# Shaping a nanobody against a nematode acetyltransferase

We began at a tyrosine. It sat on a strand of our target, a GNAT-family acetyltransferase domain-containing protein from Ditylenchus destructor, and two loops of a 125-residue nanobody met over its ring.

The target: MMNFQVWPGIDTYTGVYCTFAFGAFIEEKADETTLEQLVGAIALNDVVPFRREEYTRILNDDAEKYGYITYFLTHPDTKYRGQGIGSNLYRKVLAEYKKRFKRNKYGLFLDVGQRKLEQKKMYEHLGLRKVGEFGYGESDVDDVYAITWNTS

The starting nanobody: QVQLVESGGGLVQAGGSLRLSCAASGRTYSVINVGWFRQAPGKEREFVAAIYLAFGMTYYADSVKGRFTISRDNAKNTVYLQMNSLKPEDTAVYYCAADGDPKGLDIEEEDYDYWGQGTQVTVSS

In silico complex, binder last:
């Protein structure tokens, strides 16, 4: 069925190292063989690796107190929809992050292109809220979403 | 700030194979997704295949699944489209495209910021 694999670090095309990541896999049958299809991934850095000053202003708090979700994606094929891939990946990264960094962190945040409407709906469903915007120019703006731990 | 150059197109008989290349240059660290699209005469451009470079996650249009394979060579900043069992309906100009948004595997052409010039693939019957 759906299987999850933890990765201690992800070598990316950009060379950006992630603190850890989870991949979600579903078994696919091809003739008489069974193959695993990667159907989603989520990657986290324990501290955002760039633009810390900008994110500190957006969060209105020290960005180093927050984890940064670097990648969060689900496979676009409609046959994988409705299986909770995104929410399961989020729960796993959240559980692992709290386990590793308990009491030292205040929450998580990510940024997403403003046109990614379905992704933003998913983030809100998971409990993240828009806290600001970050632009690379007038037409290249990301929304910043964050969630804060219950520390009381 | 990213340039994409396709190559490998040509004329091939039905049942044959071709391998397209998409070479990226410039600020290639901004490239997260690479996709192939195609446009036949008188038709709208349609999605063919895409790869999310960070994890190697791939997606194929139903019309090419099982016949086409998208892959990458990170050392050469190049993405390939291996096209097998070609059919006359695969005749089109093939474009590679790139997007720098890391929050999804893009299959809609409006999500791609950079486009190559296209390479002609003609499959004769």
């Amino acid at each position: 069925m759906m299987n999850f694999q933890v990765w201690p670090g992800i070598d990316t095309y950009t060379g950006v190292y992630c603190t850890f990541a989870f991949g979600a896999f579903i078994e696919e049958k091809a003739d008489e063989t069974t193959l695993e299809q990667l159907v989603g991934a989520i990657a986290l850095n324990d501290v955002v690796p760039f633009r810390r000053e900008e994110y500190t202003r957006i969060l209105n708090d020290d960005a180093e107190k927050y984890g940064y979700i670097t990648y969060f994606l689900t496979h676009p094929d409609t046959k994988y929809r409705g299986q909770g891939i995104g929410s399961n990946l989020y729960r796993k990264v959240l559980a692992e992050y709290k386990k590793r960094f308990k009491r030292n962190k205040y929450g998580l945040f990510l940024d997403v292109g403003q046109r990614k409407l379905e992704q933003k709906k998913m983030y809100e469903h998971l409990g993240l809220r828009k806290v600001g915007e970050f632009g690379y120019g007038e037409s290249d703006v990301d929304d910043v979403y964050a969630i804060t731990w219950n520390t009381s | 700030q990213v340039q994409l150059v396709e190559s490998g197109g040509g004329l091939v008989q039905a049942g044959g194979s071709l391998r397209l290349s998409c070479a990226a240059s410039g600020r290639t660290y901004s490239v997260i997704n690479v996709g192939w699209f195609r446009q036949a005469p008188g038709k709208e451009r349609e999605f063919v295949a895409a790869i999310y470079l960070a994890f190697g996650m791939t997606y194929y249009a139903d019309s090419v699944k099982g016949r086409f394979t998208i892959s990458r060579d990170n050392a050469k900043n190049t993405v390939y489209l291996q096209m097998n069992s070609l059919k006359p309906e695969d005749t089109a100009v093939y474009y590679c495209a790139a997007d720098g948004d890391p929050k999804g595997l893009d299959i809609e052409e409006e999500d791609y910021d950079y486009w190559g010039q296209g390479t002609q693939v003609t499959v004769s019957s």

Nothing was measured at the bench: every structure and binding effect here was a computed prediction.

That tyrosine was Tyr71, counting sequentially along each chain, as we did for the nanobody too. CDR2 covered it and the nearby Leu73, CDR3 reached the target's Asp111 and Lys116, and CDR1 rested on the loop holding Tyr13 and Thr14. A script chose swaps in the nanobody, and each variant was compared with the best so far, the working design.

## 1. F55L/D99E/P102Y/L105G

In CDR2, Phe55 lay against the target's Trp7, Ile10, Ala41, Tyr71 and Leu73. In CDR3, Asp99 grazed the target's Lys116, Pro102 met Tyr71, and Leu105 met Pro76. After these swaps, the binder was predicted to bind far more loosely. No reliable pose emerged. Losing the ring from that hydrophobic patch may have hurt, but there were four suspects.

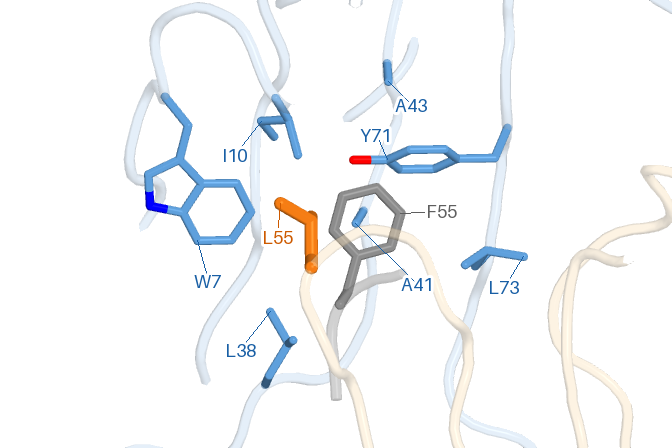
F55L beside the target's Trp7, Tyr71 and Leu73, with the old side chain gray, the new one orange and target residues blue. Only one of the repeated predictions is pictured each time, with dashes for its possible hydrogen bonds; a bond that most other predictions lack is treated as absent in the text.

## 2. Y52L/L105M

CDR2's Tyr52 rested on the target's Tyr71 and Leu73, and Leu105 on its Pro76. With both swapped, the complex was expected to form about as readily. Leu52 kept only Leu73, while Met105 still reached Pro76. The binder's Phe55 lost Leu73 and its Asp101 lost a hydrogen bond to Gly113, apparently at little cost. We kept the starting design.

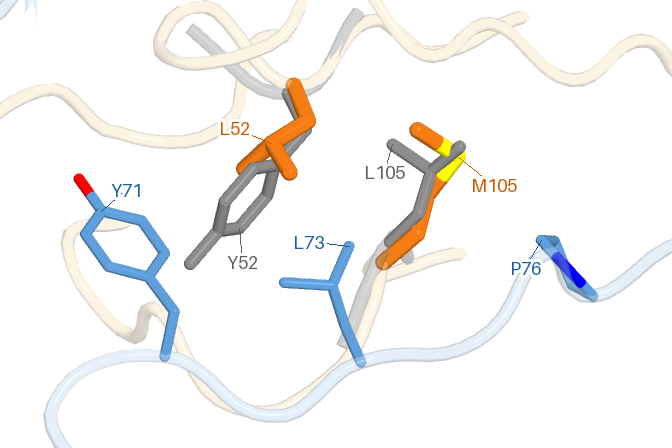
Y52L/L105M with the target's Tyr71, Leu73 and Pro76.

## 3. V31G/Y59H/D101F/G104H

CDR1's Val31 brushed the target's Tyr13, and CDR2's Tyr59 covered its His75, Pro76 and Asp77. In CDR3, Asp101 touched the target's Lys116 and hydrogen-bonded to Gly113's backbone, while Gly104 skimmed Phe72, Leu73 and Gln119. Against the working design, this was predicted to be a poorer binder. Its placement was uncertain, so contacts could not explain why.

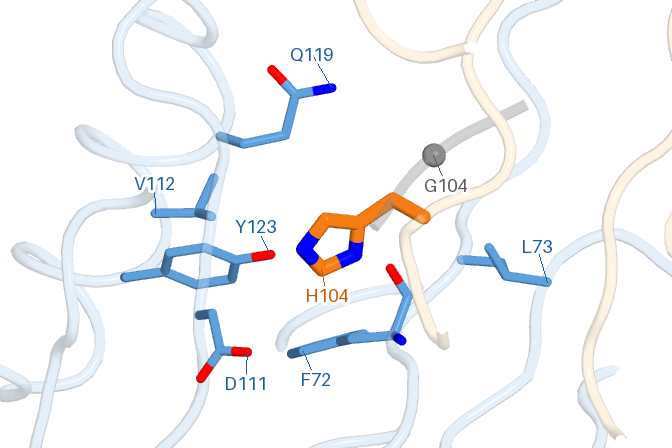
G104H among the target's Phe72, Leu73 and Gln119.

## 4. V31W/P102Y/K103L/D111W

CDR3's Lys103 formed a salt bridge with the target's Asp111, touched Val112, and hydrogen-bonded to Gln119 and the backbones of Thr70 and Asp111. The binder's own Asp111 paired with the target's Lys116, its Val31 grazed Tyr13, and its Pro102 met Tyr71. After the swaps, predicted binding was much weaker, with no dependable pose. Removing two salt bridges while adding three large rings was a plausible cause.

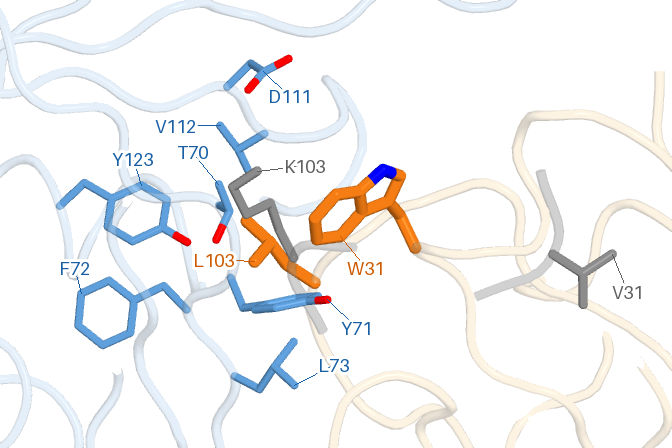
K103L/V31W, with target residues including Thr70, Asp111 and Val112.

## 5. Y52I/L53K/K103Y/D106E

The binder's Tyr52 touched the target's Tyr71 and Leu73, and its Leu53 touched Tyr13. Its Lys103 paired with the target's Asp111, and its Asp106 with Lys116. With these replaced, the complex was expected to form less readily. The model found no convincing arrangement. Tyrosine could not supply lysine's charge, though any of the swaps might have contributed.

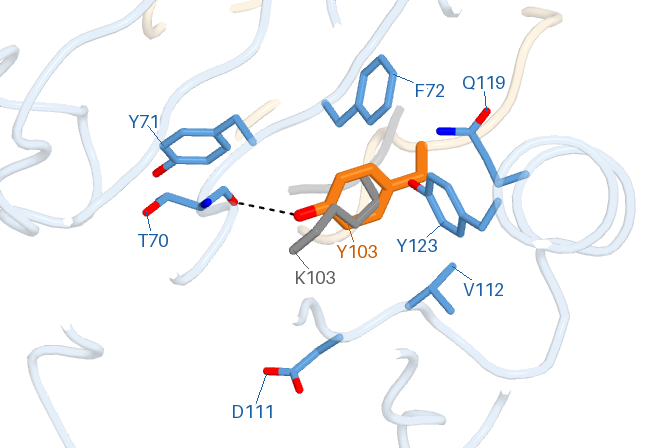
K103Y near the target's Thr70, Asp111 and Gln119.

## 6. Y59F/G104K

The binder's Tyr59 lay over the target's His75, Pro76 and Asp77, and its Gly104 sat just off Phe72, Leu73 and Gln119. Compared with the working design, the pair left a poorer predicted binder, without a trustworthy pose. One swap removed only a hydroxyl, whereas the other added a long charged side chain. Crowding at 104 was a reasonable guess, but untested alone.

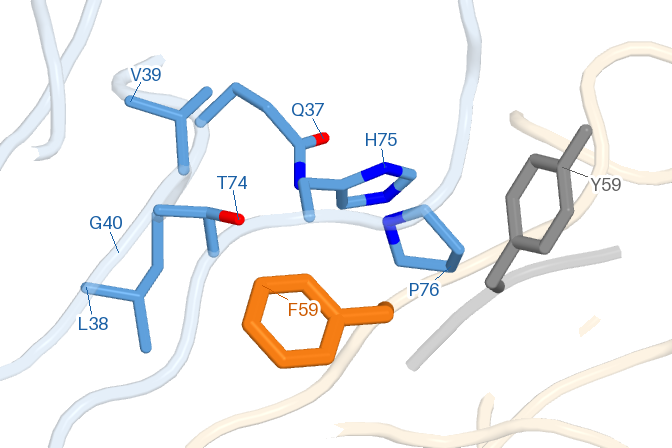
Y59F beside the target's His75 and Pro76.

## 7. I32A/P102L

CDR1's Ile32 just reached the target's Thr14, and CDR3's Pro102 leaned on its Tyr71. After both swaps, the binder was predicted to bind about as before. Ala32 and Leu102 kept those contacts, suggesting that proline's rigid ring was dispensable. The binder's Asp101 traded its Gly113 hydrogen bond for a salt bridge with the target's Lys116. Neither swap was kept.

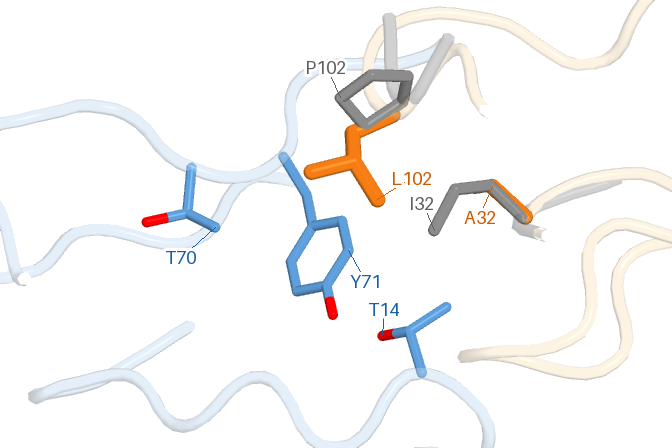
P102L/I32A with the target's Thr14, Thr70 and Tyr71.

## 8. F55W/G104V

The binder's Phe55 occupied the patch around the target's Trp7 and Tyr71, while its Gly104 lightly touched Phe72, Leu73 and Gln119. With tryptophan and valine there, the complex was expected to form less readily. No pose was secure. Both swaps added bulk, and either could have exceeded the available room.

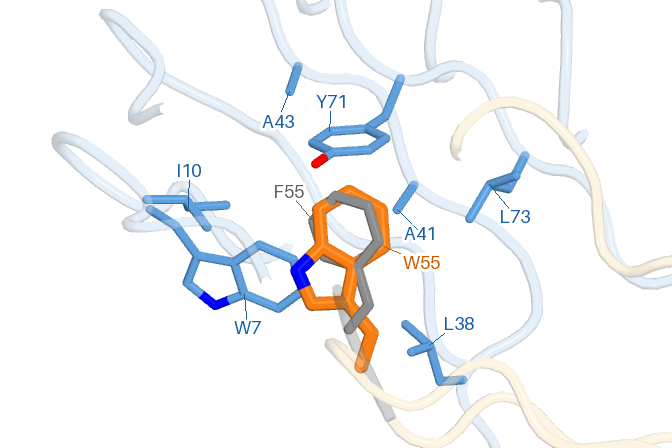
F55W among the target's Trp7, Ile10, Tyr71 and Leu73.

## 9. P102R/K103P

The binder's Pro102 sat on the target's Tyr71, and its Lys103 bonded to Thr70, Asp111 and Gln119. Against the working design, predicted binding was poorer. Pro103 touched the target's Leu73 and kept the Gln119 bond, but lost the salt bridge and its accompanying hydrogen bonds, a likely cost. Arg102 left Tyr71 and approached the target's Lys116, positive beside positive.

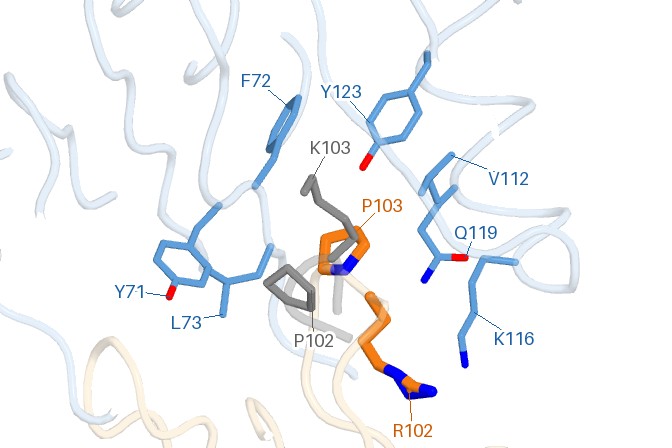
K103P/P102R near the target's Tyr71, Leu73, Lys116 and Gln119.

## 10. A54V/L105D

CDR2's Ala54 touched the target's Thr12 and Tyr71, and CDR3's Leu105 touched its Pro76. After these swaps, the binder was predicted to bind more tightly. Val54 kept alanine's partners, while Asp105 hydrogen-bonded to the target's Thr74 and Gln119. The binder's Pro102 and Gly104 gained backbone-to-backbone hydrogen bonds with the target's Phe72, and Lys103 settled against it. Better seating of CDR3 along that strand probably helped. This became the working design.

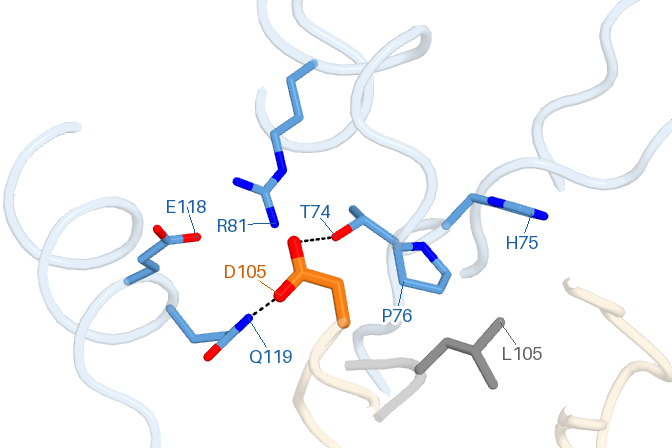
L105D near the target's Thr74, Pro76 and Gln119, with the old binder laid onto the new pose.

## 11. D101F/D111H

Both binder aspartates faced the target's Lys116: Asp111 made a salt bridge, and Asp101 touched it while bonding to Gly113's backbone. With both replaced, the complex was expected to form far less readily. No credible pose remained. Stripping two negative charges from around a lysine may have been responsible.

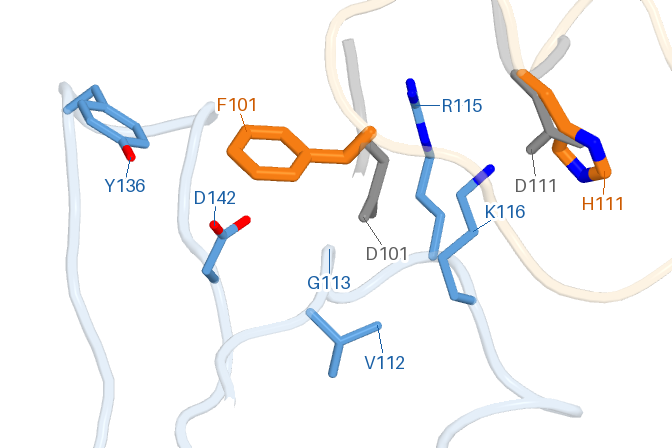
D101F/D111H laid onto the earlier design's pose, near the target's Gly113, Arg115 and Lys116.

## 12. D99S/D101N/P102R/D105L

The binder's Asp99 now paired with the target's Lys116, and Asp101 contacted Lys116 and Gly113. Its Pro102 held the target's Tyr71 and Phe72, and its Asp105 held Thr74 and Gln119. Against the working design, this was predicted to be a better binder, and we carried all four swaps forward.

Ser99 had no lasting contact, Asn101 only grazed the target's Lys116, and Leu105 returned to Pro76. Arg102, this time beside an intact Lys103, lay on Tyr71 and kept the Phe72 backbone bond. The binder's Lys103 regained its bond to Gln119 and its Tyr52 regained Tyr71, though Gly104 lost its Phe72 bond. With several polar contacts gone, the gain had no clear explanation.

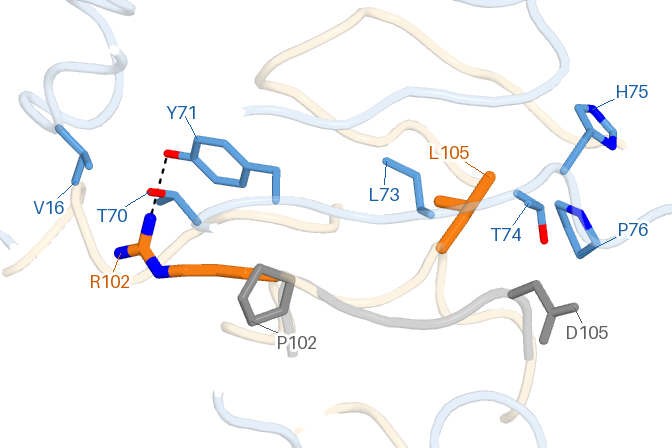
P102R/D105L with the target's Thr70, Tyr71, Thr74 and Pro76.

## 13. Y29F/L53F

CDR1's Tyr29 by now only brushed the target's Thr14, and CDR2's Leu53 rested on its Tyr13. After the swaps, predicted binding was looser. Both phenylalanines kept the old contacts, while the target's Tyr13 lost the framework's Asn74 and gained a hydrogen bond from Asn77. That small reshuffle did not clearly account for the decline.

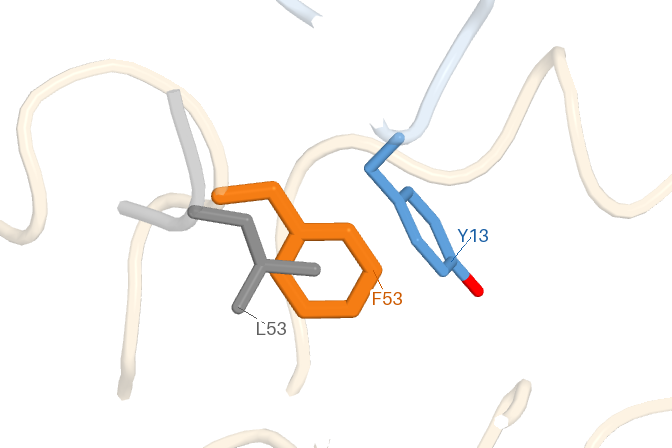
L53F beside the target's Tyr13.

## 14. V54A/K103E

The binder's Val54 touched the target's Tyr71, and its Lys103 still paired with the target's Asp111. With these swapped, the complex was expected to form less readily. Ala54 kept Tyr71. Glu103 bonded to the target's Gly113 backbone, but lost the salt bridge and sat near the negative Asp142. The binder's Arg102 also lost Phe72, and its Asp111 lost Lys116. Charge reversal seemed the likelier culprit.

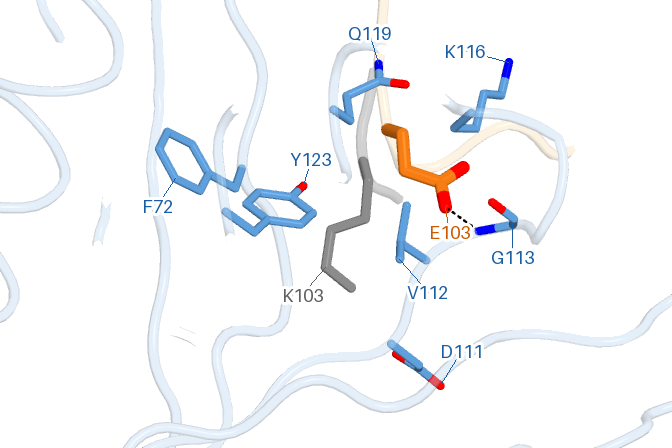
K103E among the target's Asp111, Val112 and Gly113.

## 15. Y29S/Y52N

The binder's Tyr29 skimmed the target's Thr14, and its Tyr52 spanned Tyr71 and Leu73. Against the working design, the pair gave a better predicted binder. Ser29 sat more firmly on Thr14, while Asn52 kept only Leu73. Perhaps the smaller serine let CDR1 settle closer, although neither swap was tested alone. Both entered the working design.

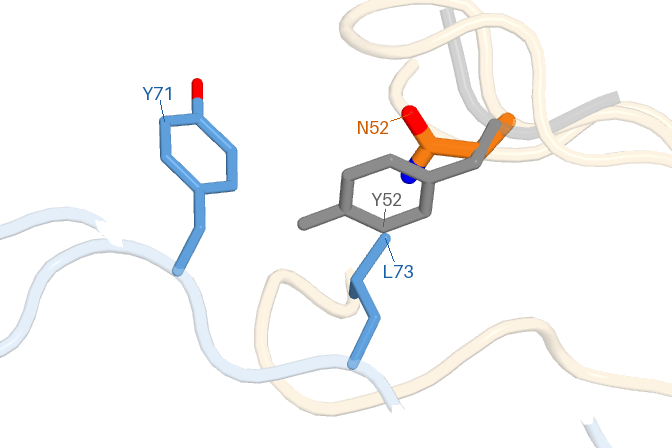
Y52N beside the target's Tyr71 and Leu73.

## 16. N52F/V54A

In CDR2, Asn52 touched the target's Leu73, and Val54 its Tyr71. After these swaps, the binder was predicted to bind much as before. Phe52 added Tyr71 and Ala54 added Thr12, while the framework's Asn74 lost the target's Tyr13. The extra packing brought no evident benefit, and the working design stood.

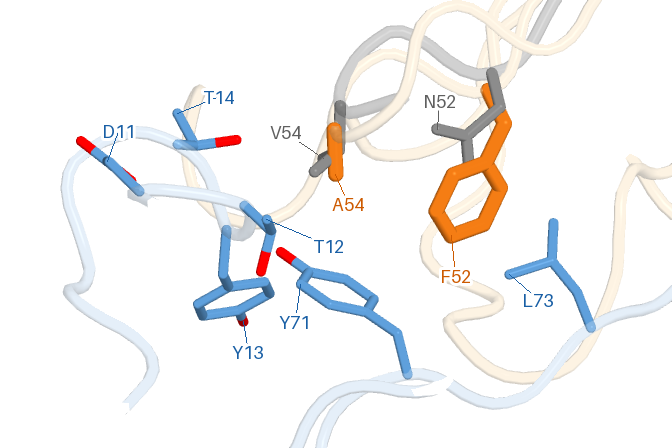
V54A/N52F with the target's Thr12, Tyr71 and Leu73.

## 17. N52K/V54I

Again the starting contacts were the binder's Asn52 on the target's Leu73 and its Val54 on Tyr71. With lysine and isoleucine there, the complex was expected to form far less readily. The model could not place it confidently. A charge against this hydrophobic surface, or extra bulk at 54, could have been the cause.

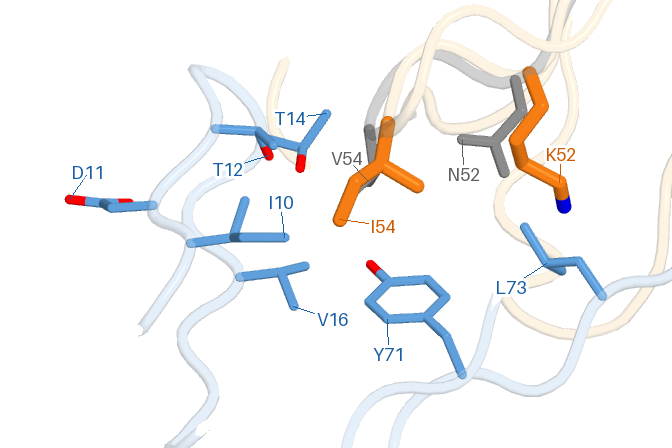
V54I/N52K near the target's Thr12, Tyr71 and Leu73.

## 18. G104D/I107K

In CDR3, Gly104 skimmed the target's Phe72, Leu73 and Gln119, and Ile107 leaned on its Pro76. Against the working design, this was predicted to be a much poorer binder. Asp104 hydrogen-bonded to Gln119, but Lys107 found no steady partner. The binder's Arg102 lost its backbone bond to Phe72, and its Lys103 lost Phe72 and Val112. One new bond apparently could not offset a displaced loop and lost packing.

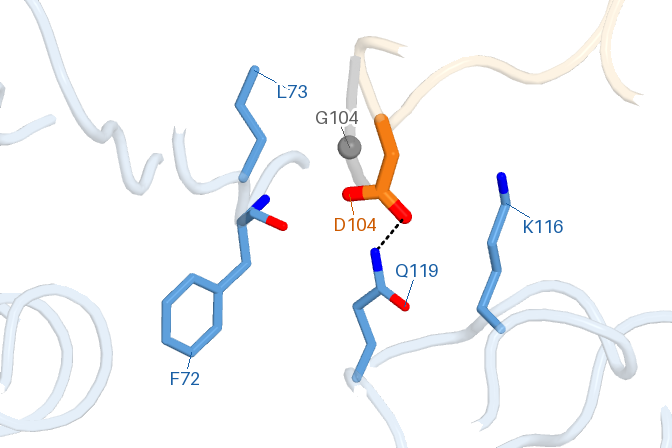
G104D among the target's Phe72, Leu73 and Gln119.

## What this target wanted

The best design was variant 15, which carried Y29S/Y52N/A54V/D99S/D101N/P102R. It was predicted to bind far better than the start, with a confidently modelled interface.

Its sequence: QVQLVESGGGLVQAGGSLRLSCAASGRTSSVINVGWFRQAPGKEREFVAAINLVFGMTYYADSVKGRFTISRDNAKNTVYLQMNSLKPEDTAVYYCAASGNRKGLDIEEEDYDYWGQGTQVTVSS

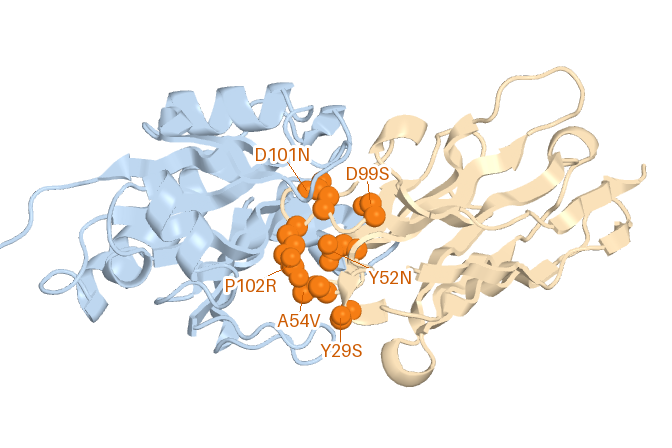
The final complex, with the target pale blue, the binder pale orange and side chains that differ from the start as orange spheres.

Because swaps always came in groups, the lessons were inferences. In CDR2, the predictions favored phenylalanine at 55 against the target's Trp7, Ala41, Tyr71 and Leu73. The binder's Met57 and Tyr59, never improved upon, covered the region around the target's His75. Position 52 accepted several uncharged side chains, and 54 accepted alanine or valine. In CDR1, a small serine at 29 suited the target's Thr14.

In CDR3, the predictions favored lysine at 103 facing the target's Asp111, glycine at 104, and a backbone bond from 102 to the target's Phe72. Binder aspartates at 106 and 111 met the target's Lys116, while those at 99 and 101 could give way to small polar residues. Leucine at 105 and isoleucine at 107 covered the target's Pro76, although 105 also tolerated methionine or aspartate.

The predictions argued against replacing the binder's Phe55, Lys103, Gly104 or Asp111, and against putting aromatic rings at 101 or 102: every variant that did so fared worse.